# Substitutions in a minibinder against a putative Neolewinella transposase

Target, a putative transposase from Neolewinella: MYYPNVIYHVYNQSINSEVVYRQEEFYHLFLRKLRKQILPVADIFCYCLMPTHFHLQLIPKQAGIEIQMAGLKPSKQQVIHATFRSLLSSYTRRVNPQYERRGSLFRKTQYEPAYKDFIPESWELVEERPFTQYVPYIRHCFDYIHYNPVKAGLVECAADWPYSSASDWAGLREGTLCNYALAEKLIGVRRR

Starting binder: MDLRPILEYVKETLEAKFKEGKWPQKGLYLFYRRLKASGFFPEDFLSELKAFIDALVAADDAAR

Computed backbone of the complex, before any changes:
């Protein structure tokens, strides 16, 4: 369940590691869907579209937290969950004919607090952690999302990957998908 | 900054790790002491967390 005032890492892997964005136009289609469908329910801090998956860091708006009505009765599903499902379904319906395939393209969307690594998996690591507050873990998550294309060997510098927000944050591109001011305020990242 | 969401996340996560046997009682108190020693968390946050851990440990001891 999404909670108010929590910053989330939201990600999704394709089924069978299939390439999700086979042409440049489909990266742009997905980004347009994020703007149209996600921005009404969340503020995006950063994003990265990888060939086989995506990563977002976002904070839900109140509209995203609300429970969606399903027909004649309330569902137990929040609007933001339904929005991601609708976005991915509509993207899949658009690209499946072009890819000569049928069925789902994405696994279930996963989400976790962007500070999840604040609590180590093993209790023995508690004294070894360099950070004793949660905000630095959110900043590490932010940097991890932008570093993904470098880690995958797609580019040598994060800002060279066209389908992430790294170049926007570097001041090299004037994208408006990310809420720079809110991210600067809440987690101390700086747009160059 | 509103710390309620992270306090609830910490409580839920520590409870899950403890009940699944992944963290012992001493691990819960070690984490608490680390947060307290950091100086970044207000006393009401720390007091509520300590009370939660104490209750979790007491319930486990009573179940044995």
């Amino acid at each position: 369940m999404y909670y108010p005032n929590v910053i989330y890492h939201v990600y999704n892997q394709s089924i069978n590691s299939e390439v999700v964005y086979r042409q440049e136009e489909f990266y742009h289609l997905f980004l347009r869907k994020l703007r149209k469908q996600i921005l009404p329910v969340a503020d995006i801090f950063c994003y990265c579209l990888m060939p086989t998956h995506f990563h977002l860091q976002l904070i839900p708006k109140q509209a995203g937290i609300e429970i969606q009505m399903a027909g004649l009765k309330p569902s137990k599903q929040q609007v933001i969950h339904a929005t991601f499902r609708s976005l991915l379904s509509s993207y899949t319906r658009r690209v499946n004919p072009q890819y000569e395939r049928r069925g789902s393209l994405f696994r279930k969307t996963q989400y976790e607090p962007a500070y999840k690594d604040f609590i180590p998996e093993s209790w023995e690591l508690v004294e070894e952690r360099p950070f004793t507050q949660y905000v630095p873990y959110i900043r590490h998550c932010f940097d991890y999302i932008h570093y993904n294309p470098v880690k995958a060997g797609l580019v040598e510098c994060a800002a060279d990957w066209p389908y992430s927000s790294a170049s926007d944050w570097a001041g090299l591109r004037e994208g408006t998908l990310c809420n720079y001011a809110l991210a600067e305020k809440l987690i101390g990242v700086r747009r160059r | 900054m509103d710390l309620r969401p992270i306090l609830e996340y910490v409580k839920e996560t520590l409870e899950a790790k403890f009940k699944e046997g992944k963290w012992p009682q001493k691990g819960l108190y070690l984490f608490y002491r680390r947060l307290k020693a950091s100086g970044f968390f207000p006393e009401d946050f720390l007091s509520e967390l300590k009370a939660f851990i104490d209750a979790l440990v007491a319930a486990d001891d009573a179940a044995r």

All structures and effects here are computed predictions; no binding has been measured.

## Thr13→Gln, Trp23→Phe, Lys26→Arg

Problem: Is the binder with Thr13→Gln, Trp23→Phe and Lys26→Arg predicted to improve on the starting design?

Solution: Yes, and it becomes the current lead. Gln13 keeps touching target Ile119, and Arg26 target Trp123. In the binder's loop, Phe23 retains target Pro120, Ser122, Trp123 and Val126 but loses Ile119 and a hydrogen bond to Glu121's backbone. Binder Lys22 gains a backbone hydrogen bond with target Trp123. The smaller ring may let the loop settle, though no substitution is isolated.

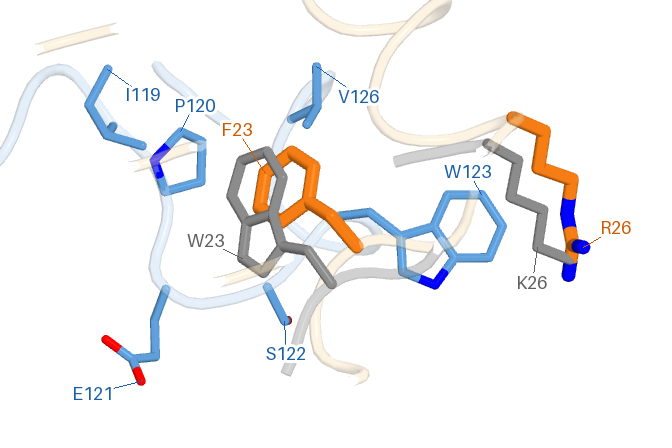
Trp23→Phe and Lys26→Arg beside target Pro120, Trp123 and Val126, with old side chains gray, new ones orange and target residues blue. In every panel, a dashed line is a polar contact in that particular model; the discussion ignores those that don't recur across predictions.

## Ile6→Val, Arg34→Lys, Phe40→Asp

Problem: Before I order Ile6→Val, Arg34→Lys and Phe40→Asp, are they expected to hurt binding?

Solution: Yes, badly; no reliable complex emerges. In the current lead, Ile6 touches target Tyr115 and Tyr134, Phe40 touches target Gln133 and Tyr134, and Arg34 hydrogen-bonds to the target backbone at Val126, Glu127 and Arg129. Trimming all three may remove too much support.

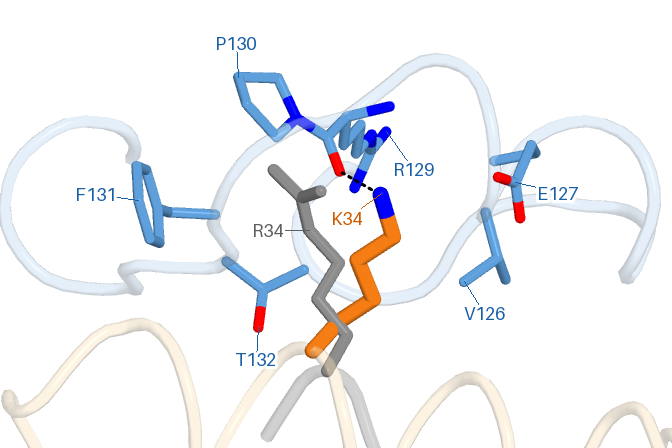
Arg34→Lys near target Val126, Glu127 and Arg129.

## Asp2→Leu, Ile6→Val

Problem: Should Asp2→Leu with Ile6→Val bind better or worse than the current lead?

Solution: Far worse, by prediction, with no dependable placement. Both sit early in helix 1, where Asp2 only grazes target Asn5. Valine offers less surface to the target's tyrosines, but either substitution could be responsible.

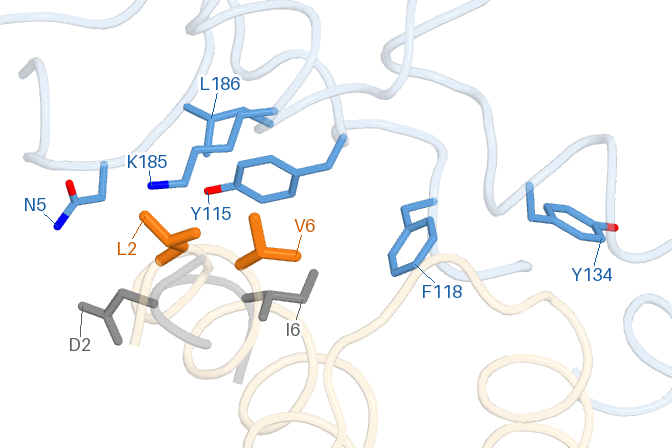
Ile6→Val and Asp2→Leu near target Asn5, Tyr115 and Tyr134.

## Asp2→Leu, Ile6→Val, Arg34→Lys

Problem: Does combining Asp2→Leu, Ile6→Val and Arg34→Lys improve predicted binding?

Solution: No, it is a large step backward, and the pose is again uncertain. Lysine lacks arginine's branched array of hydrogen-bond donors, but the other two substitutions already fare badly without it, so its effect is unknown.

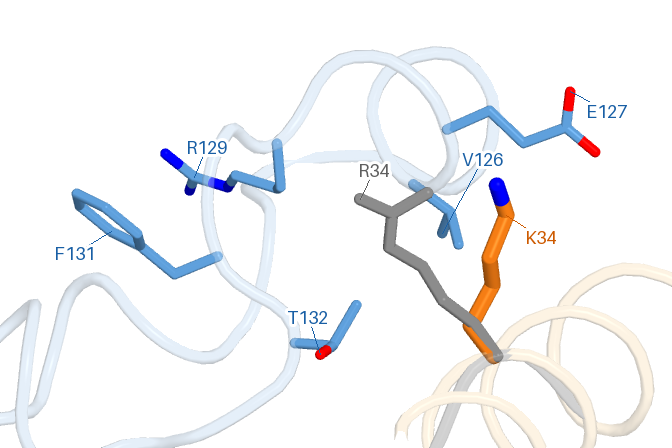
Arg34→Lys near target Val126, Glu127 and Arg129, with the variant laid onto the earlier design's pose.

## Arg26→Lys, Leu30→Phe

Problem: Are Arg26→Lys and Leu30→Phe predicted to harm binding?

Solution: Yes, it suffers. Both helix 2 positions keep their target partners: Trp123 for Lys26, and Trp123, Val126 and Glu127 for Phe30. Binder Phe31 gains target Phe131, while binder Arg34 loses target Thr132. The bulkier ring may shift the helix, or lysine may cover tryptophan less well than arginine.

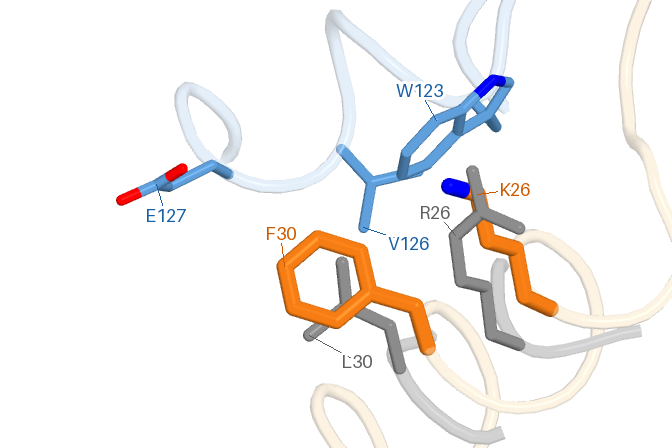
Leu30→Phe and Arg26→Lys beside target Trp123, Val126 and Glu127.

## Lys17→Asn, Arg26→Tyr, Leu35→Ile

Problem: Do Lys17→Asn, Arg26→Tyr and Leu35→Ile raise or lower predicted binding?

Solution: They lower it sharply, leaving the binder's position unresolved. Neutral asparagine cannot reproduce Lys17's salt bridge with target Glu121. Tyrosine removes a positive charge beside target Trp123, and isoleucine reshapes the side chain against target Phe118. Any of these could contribute.

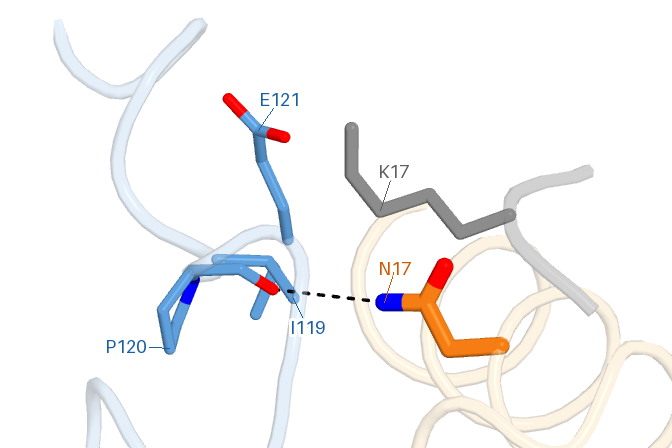
Lys17→Asn near target Ile119, Pro120 and Glu121.

## Ile6→Val, Phe40→Ile

Problem: Is the Ile6→Val, Phe40→Ile variant a predicted improvement over the current lead?

Solution: No, it falls far behind, without a trustworthy pose. Binder Ile6 and Phe40 both touch target Tyr134, and shrinking them together may leave that ring poorly covered in this background.

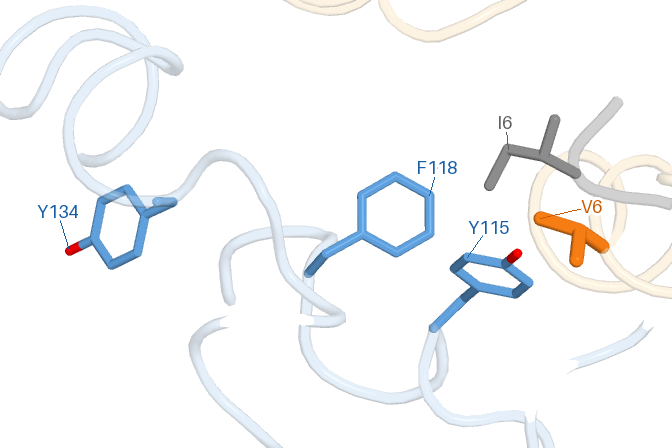
Ile6→Val near target Tyr115, Phe118 and Tyr134.

## Asp2→Leu, Leu3→Asp, Ile6→Val

Problem: Would Asp2→Leu, Leu3→Asp and Ile6→Val be expected to hurt binding?

Solution: No, they help greatly, and this variant becomes the current lead. Leu2 reaches a hydrophobic patch of target Ile7, Tyr134 and Leu186. Asp3 hydrogen-bonds to target Tyr134, where leucine only rested against it. Val6 keeps both target tyrosines and adds Phe118.

Asp2→Leu with Ile6→Val fares badly on its own, so Leu3→Asp makes the difference in this background. Aspartate suits the start of a helix, and its hydrogen bond may orient Leu2 toward the patch.

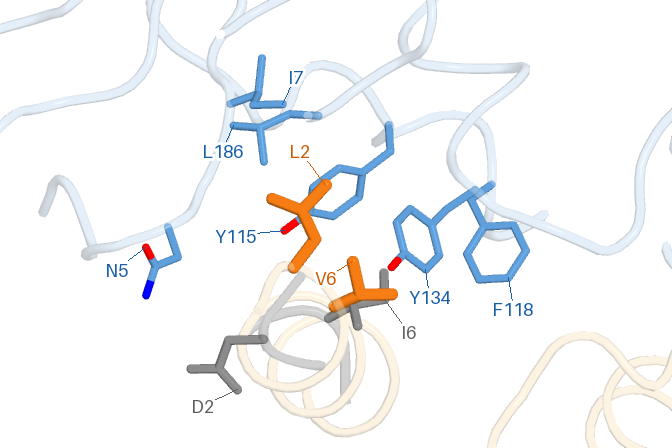
Ile6→Val and Asp2→Leu among target Ile7, Tyr115, Phe118, Tyr134 and Leu186.

## Ala16→Glu, Asp44→Glu

Problem: With Ala16→Glu and Asp44→Glu, is binding modelled as better or worse?

Solution: Much worse. Neither position, in helices 1 and 3 respectively, makes lasting contact with the target before or after, so the contacts do not explain the drop.

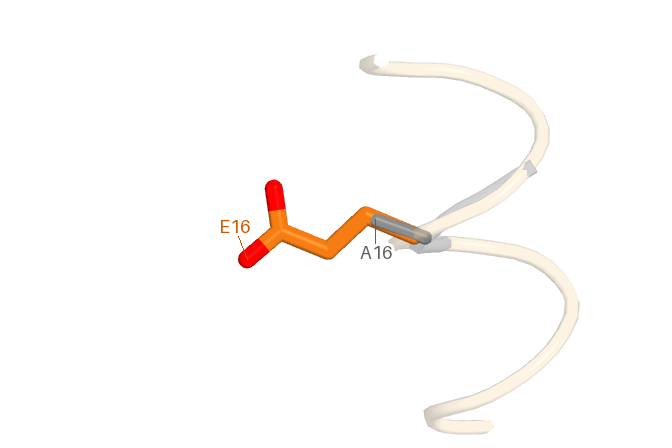
Ala16→Glu, with no target residue close enough to be drawn.

## Ala16→Glu, Phe40→Asp

Problem: Does Ala16→Glu with Phe40→Asp improve on the current lead's predicted binding?

Solution: No, it is a major setback. Loop position 40 trades target Gln133 and Tyr134 for Val135, and binder Leu2 also loses target Tyr134. Glu16 stays clear of the target, yet both variants carrying it do poorly, suggesting an indirect cost.

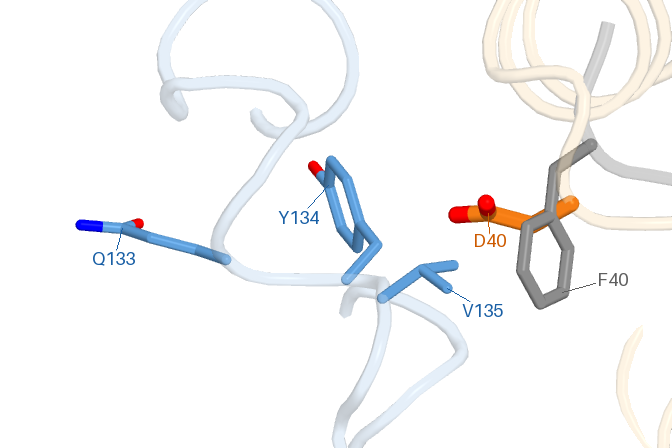
Phe40→Asp near target Gln133, Tyr134 and Val135.

## Phe40→Asp, Ala58→Glu

Problem: Before Phe40→Asp and Ala58→Glu go on the order sheet, are they predicted to weaken binding?

Solution: No, they help, and both carry forward into the current lead. Asp40 keeps target Gln133, a plausible neighbour for a polar side chain, while releasing Tyr134. Binder Asp3 gains a backbone hydrogen bond to target Tyr134, and binder Phe41 adds target Thr132. Glu58, in helix 3, has no persistent target partner. Credit cannot be divided, but position 40 evidently can do without a ring here.

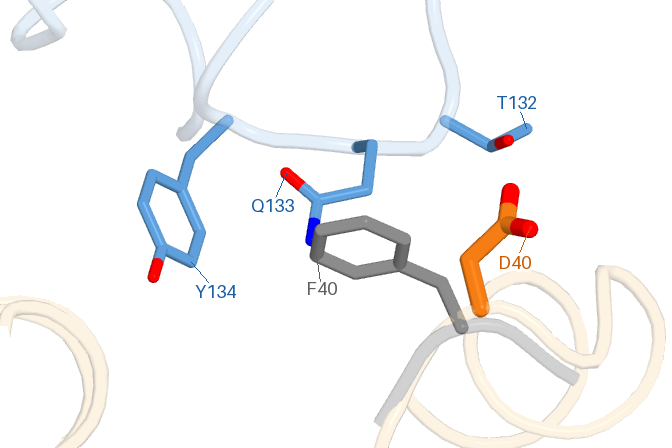
Phe40→Asp beside target Thr132, Gln133 and Tyr134.

## Arg26→Asp, Phe31→Leu, Leu35→Asn

Problem: Is predicted binding better or worse with Arg26→Asp, Phe31→Leu and Leu35→Asn?

Solution: Far worse; no convincing complex forms. Binder Phe31 covers target Phe118, Ile119, Pro120 and Val126, and binder Leu35 also meets Phe118. A smaller residue and a polar one probably weaken this hydrophobic cluster, while Asp26 reverses the charge beside target Trp123.

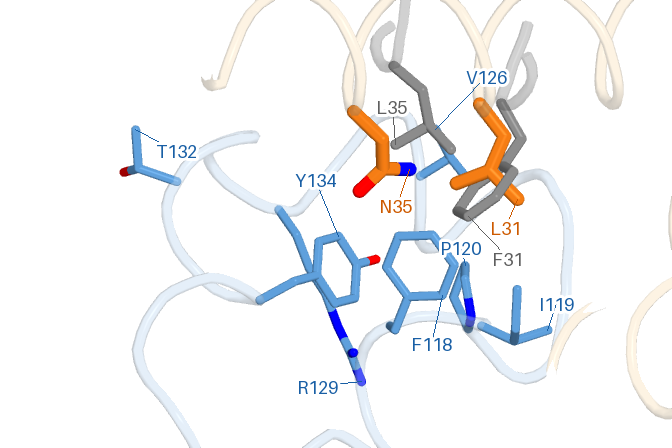
Phe31→Leu and Leu35→Asn near target Phe118, Ile119, Pro120 and Val126.

## Phe31→Thr, Arg34→Trp, Leu35→Asp

Problem: Are Phe31→Thr, Arg34→Trp and Leu35→Asp a predicted step forward?

Solution: No, a long step back, with no settled pose. Threonine is much smaller than phenylalanine, aspartate brings charge toward target Phe118, and tryptophan adds bulk where Arg34 meets target Val126. Together they likely disrupt helix 2's binding face.

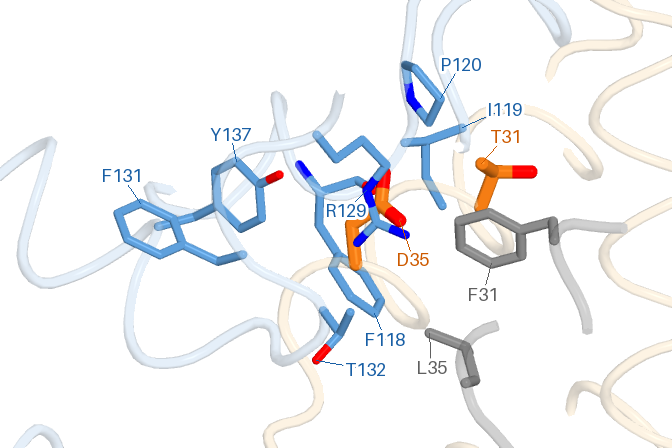
Phe31→Thr and Leu35→Asp near target Phe118, Ile119 and Pro120, with the variant laid onto the earlier design's pose.

## Val6→Thr, Tyr9→Val, Lys17→Ala

Problem: Should I expect Val6→Thr, Tyr9→Val and Lys17→Ala to hurt binding?

Solution: Yes, severely; the model cannot place the binder reliably. Binder Tyr9 spans target Pro113, Tyr115, Lys116 and Ile119 and hydrogen-bonds to Lys116's backbone, a reach valine lacks. Thr6 brings a hydroxyl to an aromatic patch, and Ala17 cannot pair with target Glu121. These losses may compound.

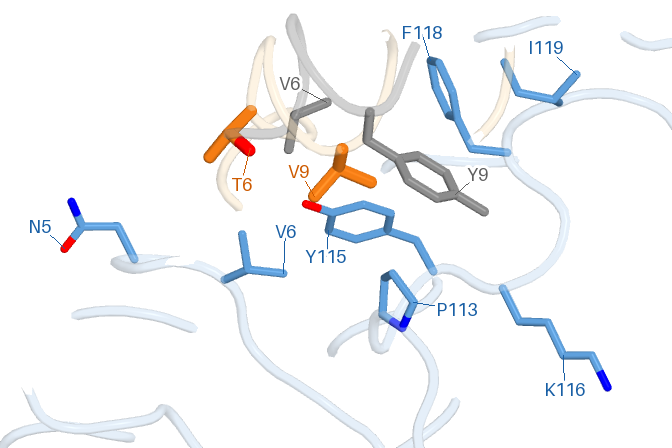
Tyr9→Val and Val6→Thr near target Pro113, Tyr115, Lys116 and Phe118.

## Pro5→Tyr, Leu35→Asp

Problem: Does the Pro5→Tyr, Leu35→Asp variant come out better or worse in predicted binding?

Solution: Much worse, with its pose in doubt. Tyrosine may crowd the spot where compact Pro5 meets target Asn5 and Val6. Every variant replacing binder Leu35 fares badly, suggesting that it suits target Phe118, although it is never changed alone.

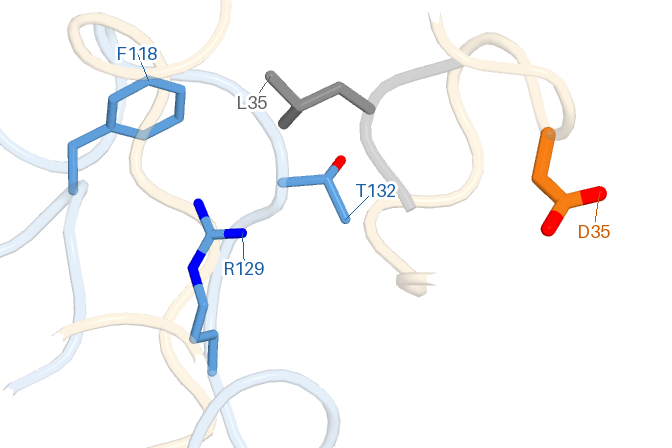
Leu35→Asp near target Phe118, with the variant laid onto the earlier design's pose.

## Leu14→Phe, Arg26→Tyr, Phe41→Asn

Problem: Do Leu14→Phe, Arg26→Tyr and Phe41→Asn beat the current lead in predicted binding?

Solution: No, they fall far short and yield no credible pose. Asparagine removes the ring that binder Phe41 lays against target Phe118, Thr132, Gln133 and Tyr134, a plausible cause. Enlarging Leu14, which only brushes target Ile119, or replacing Arg26 beside target Trp123 could also matter.

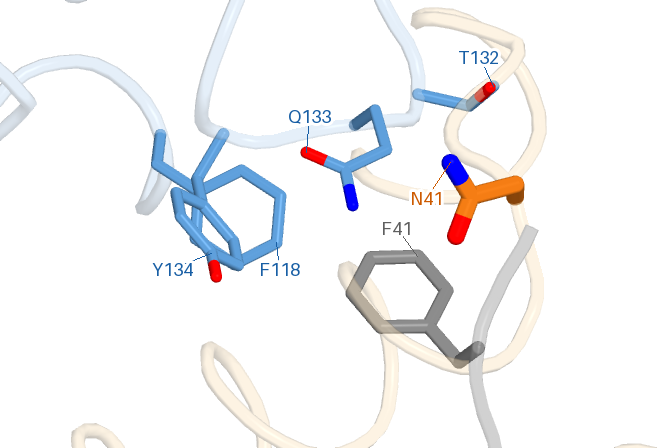
Phe41→Asn near target Phe118, Thr132, Gln133 and Tyr134.

## The final design

The best design carries Asp2→Leu, Leu3→Asp, Ile6→Val, Thr13→Gln, Trp23→Phe, Lys26→Arg, Phe40→Asp and Ala58→Glu. It is predicted to bind far better than the start, with a confidently modelled interface.

Final binder: MLDRPVLEYVKEQLEAKFKEGKFPQRGLYLFYRRLKASGDFPEDFLSELKAFIDALVEADDAAR

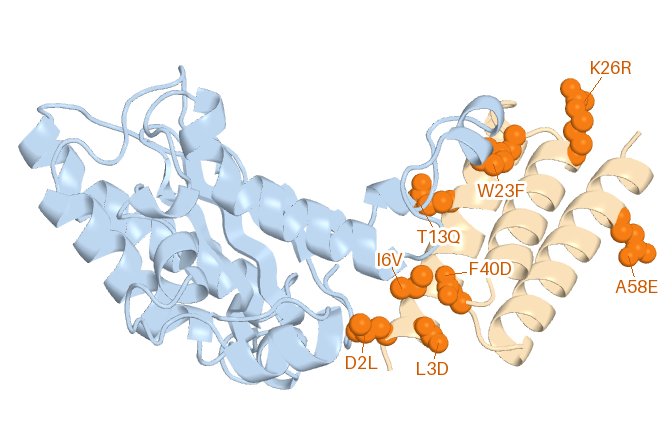
The final complex, target pale blue and binder pale orange, with side chains that differ from the start as orange spheres.

## What this target wants

The predictions favor hydrophobic cover for target Phe118 and Ile119, supplied by binder Val6, Tyr9, Val10, Phe31, Leu35 and Phe41. Around target Trp123 and Val126, they favor binder Phe23, Arg26 and Leu30. At target Tyr134, they favor binder Leu2 and Val6 together with a hydrogen-bonding Asp3. Binder Lys17 and Lys22 provide positive charges for target Glu121, while binder position 40 can be polar.

They disfavor small or polar replacements at binder positions 9, 31, 35 and 41, losing Lys17 or Arg26, and glutamate at 16. These lessons come from combined substitutions, and context matters: Val6 and Asp40 each appear in poor variants as well as in the best.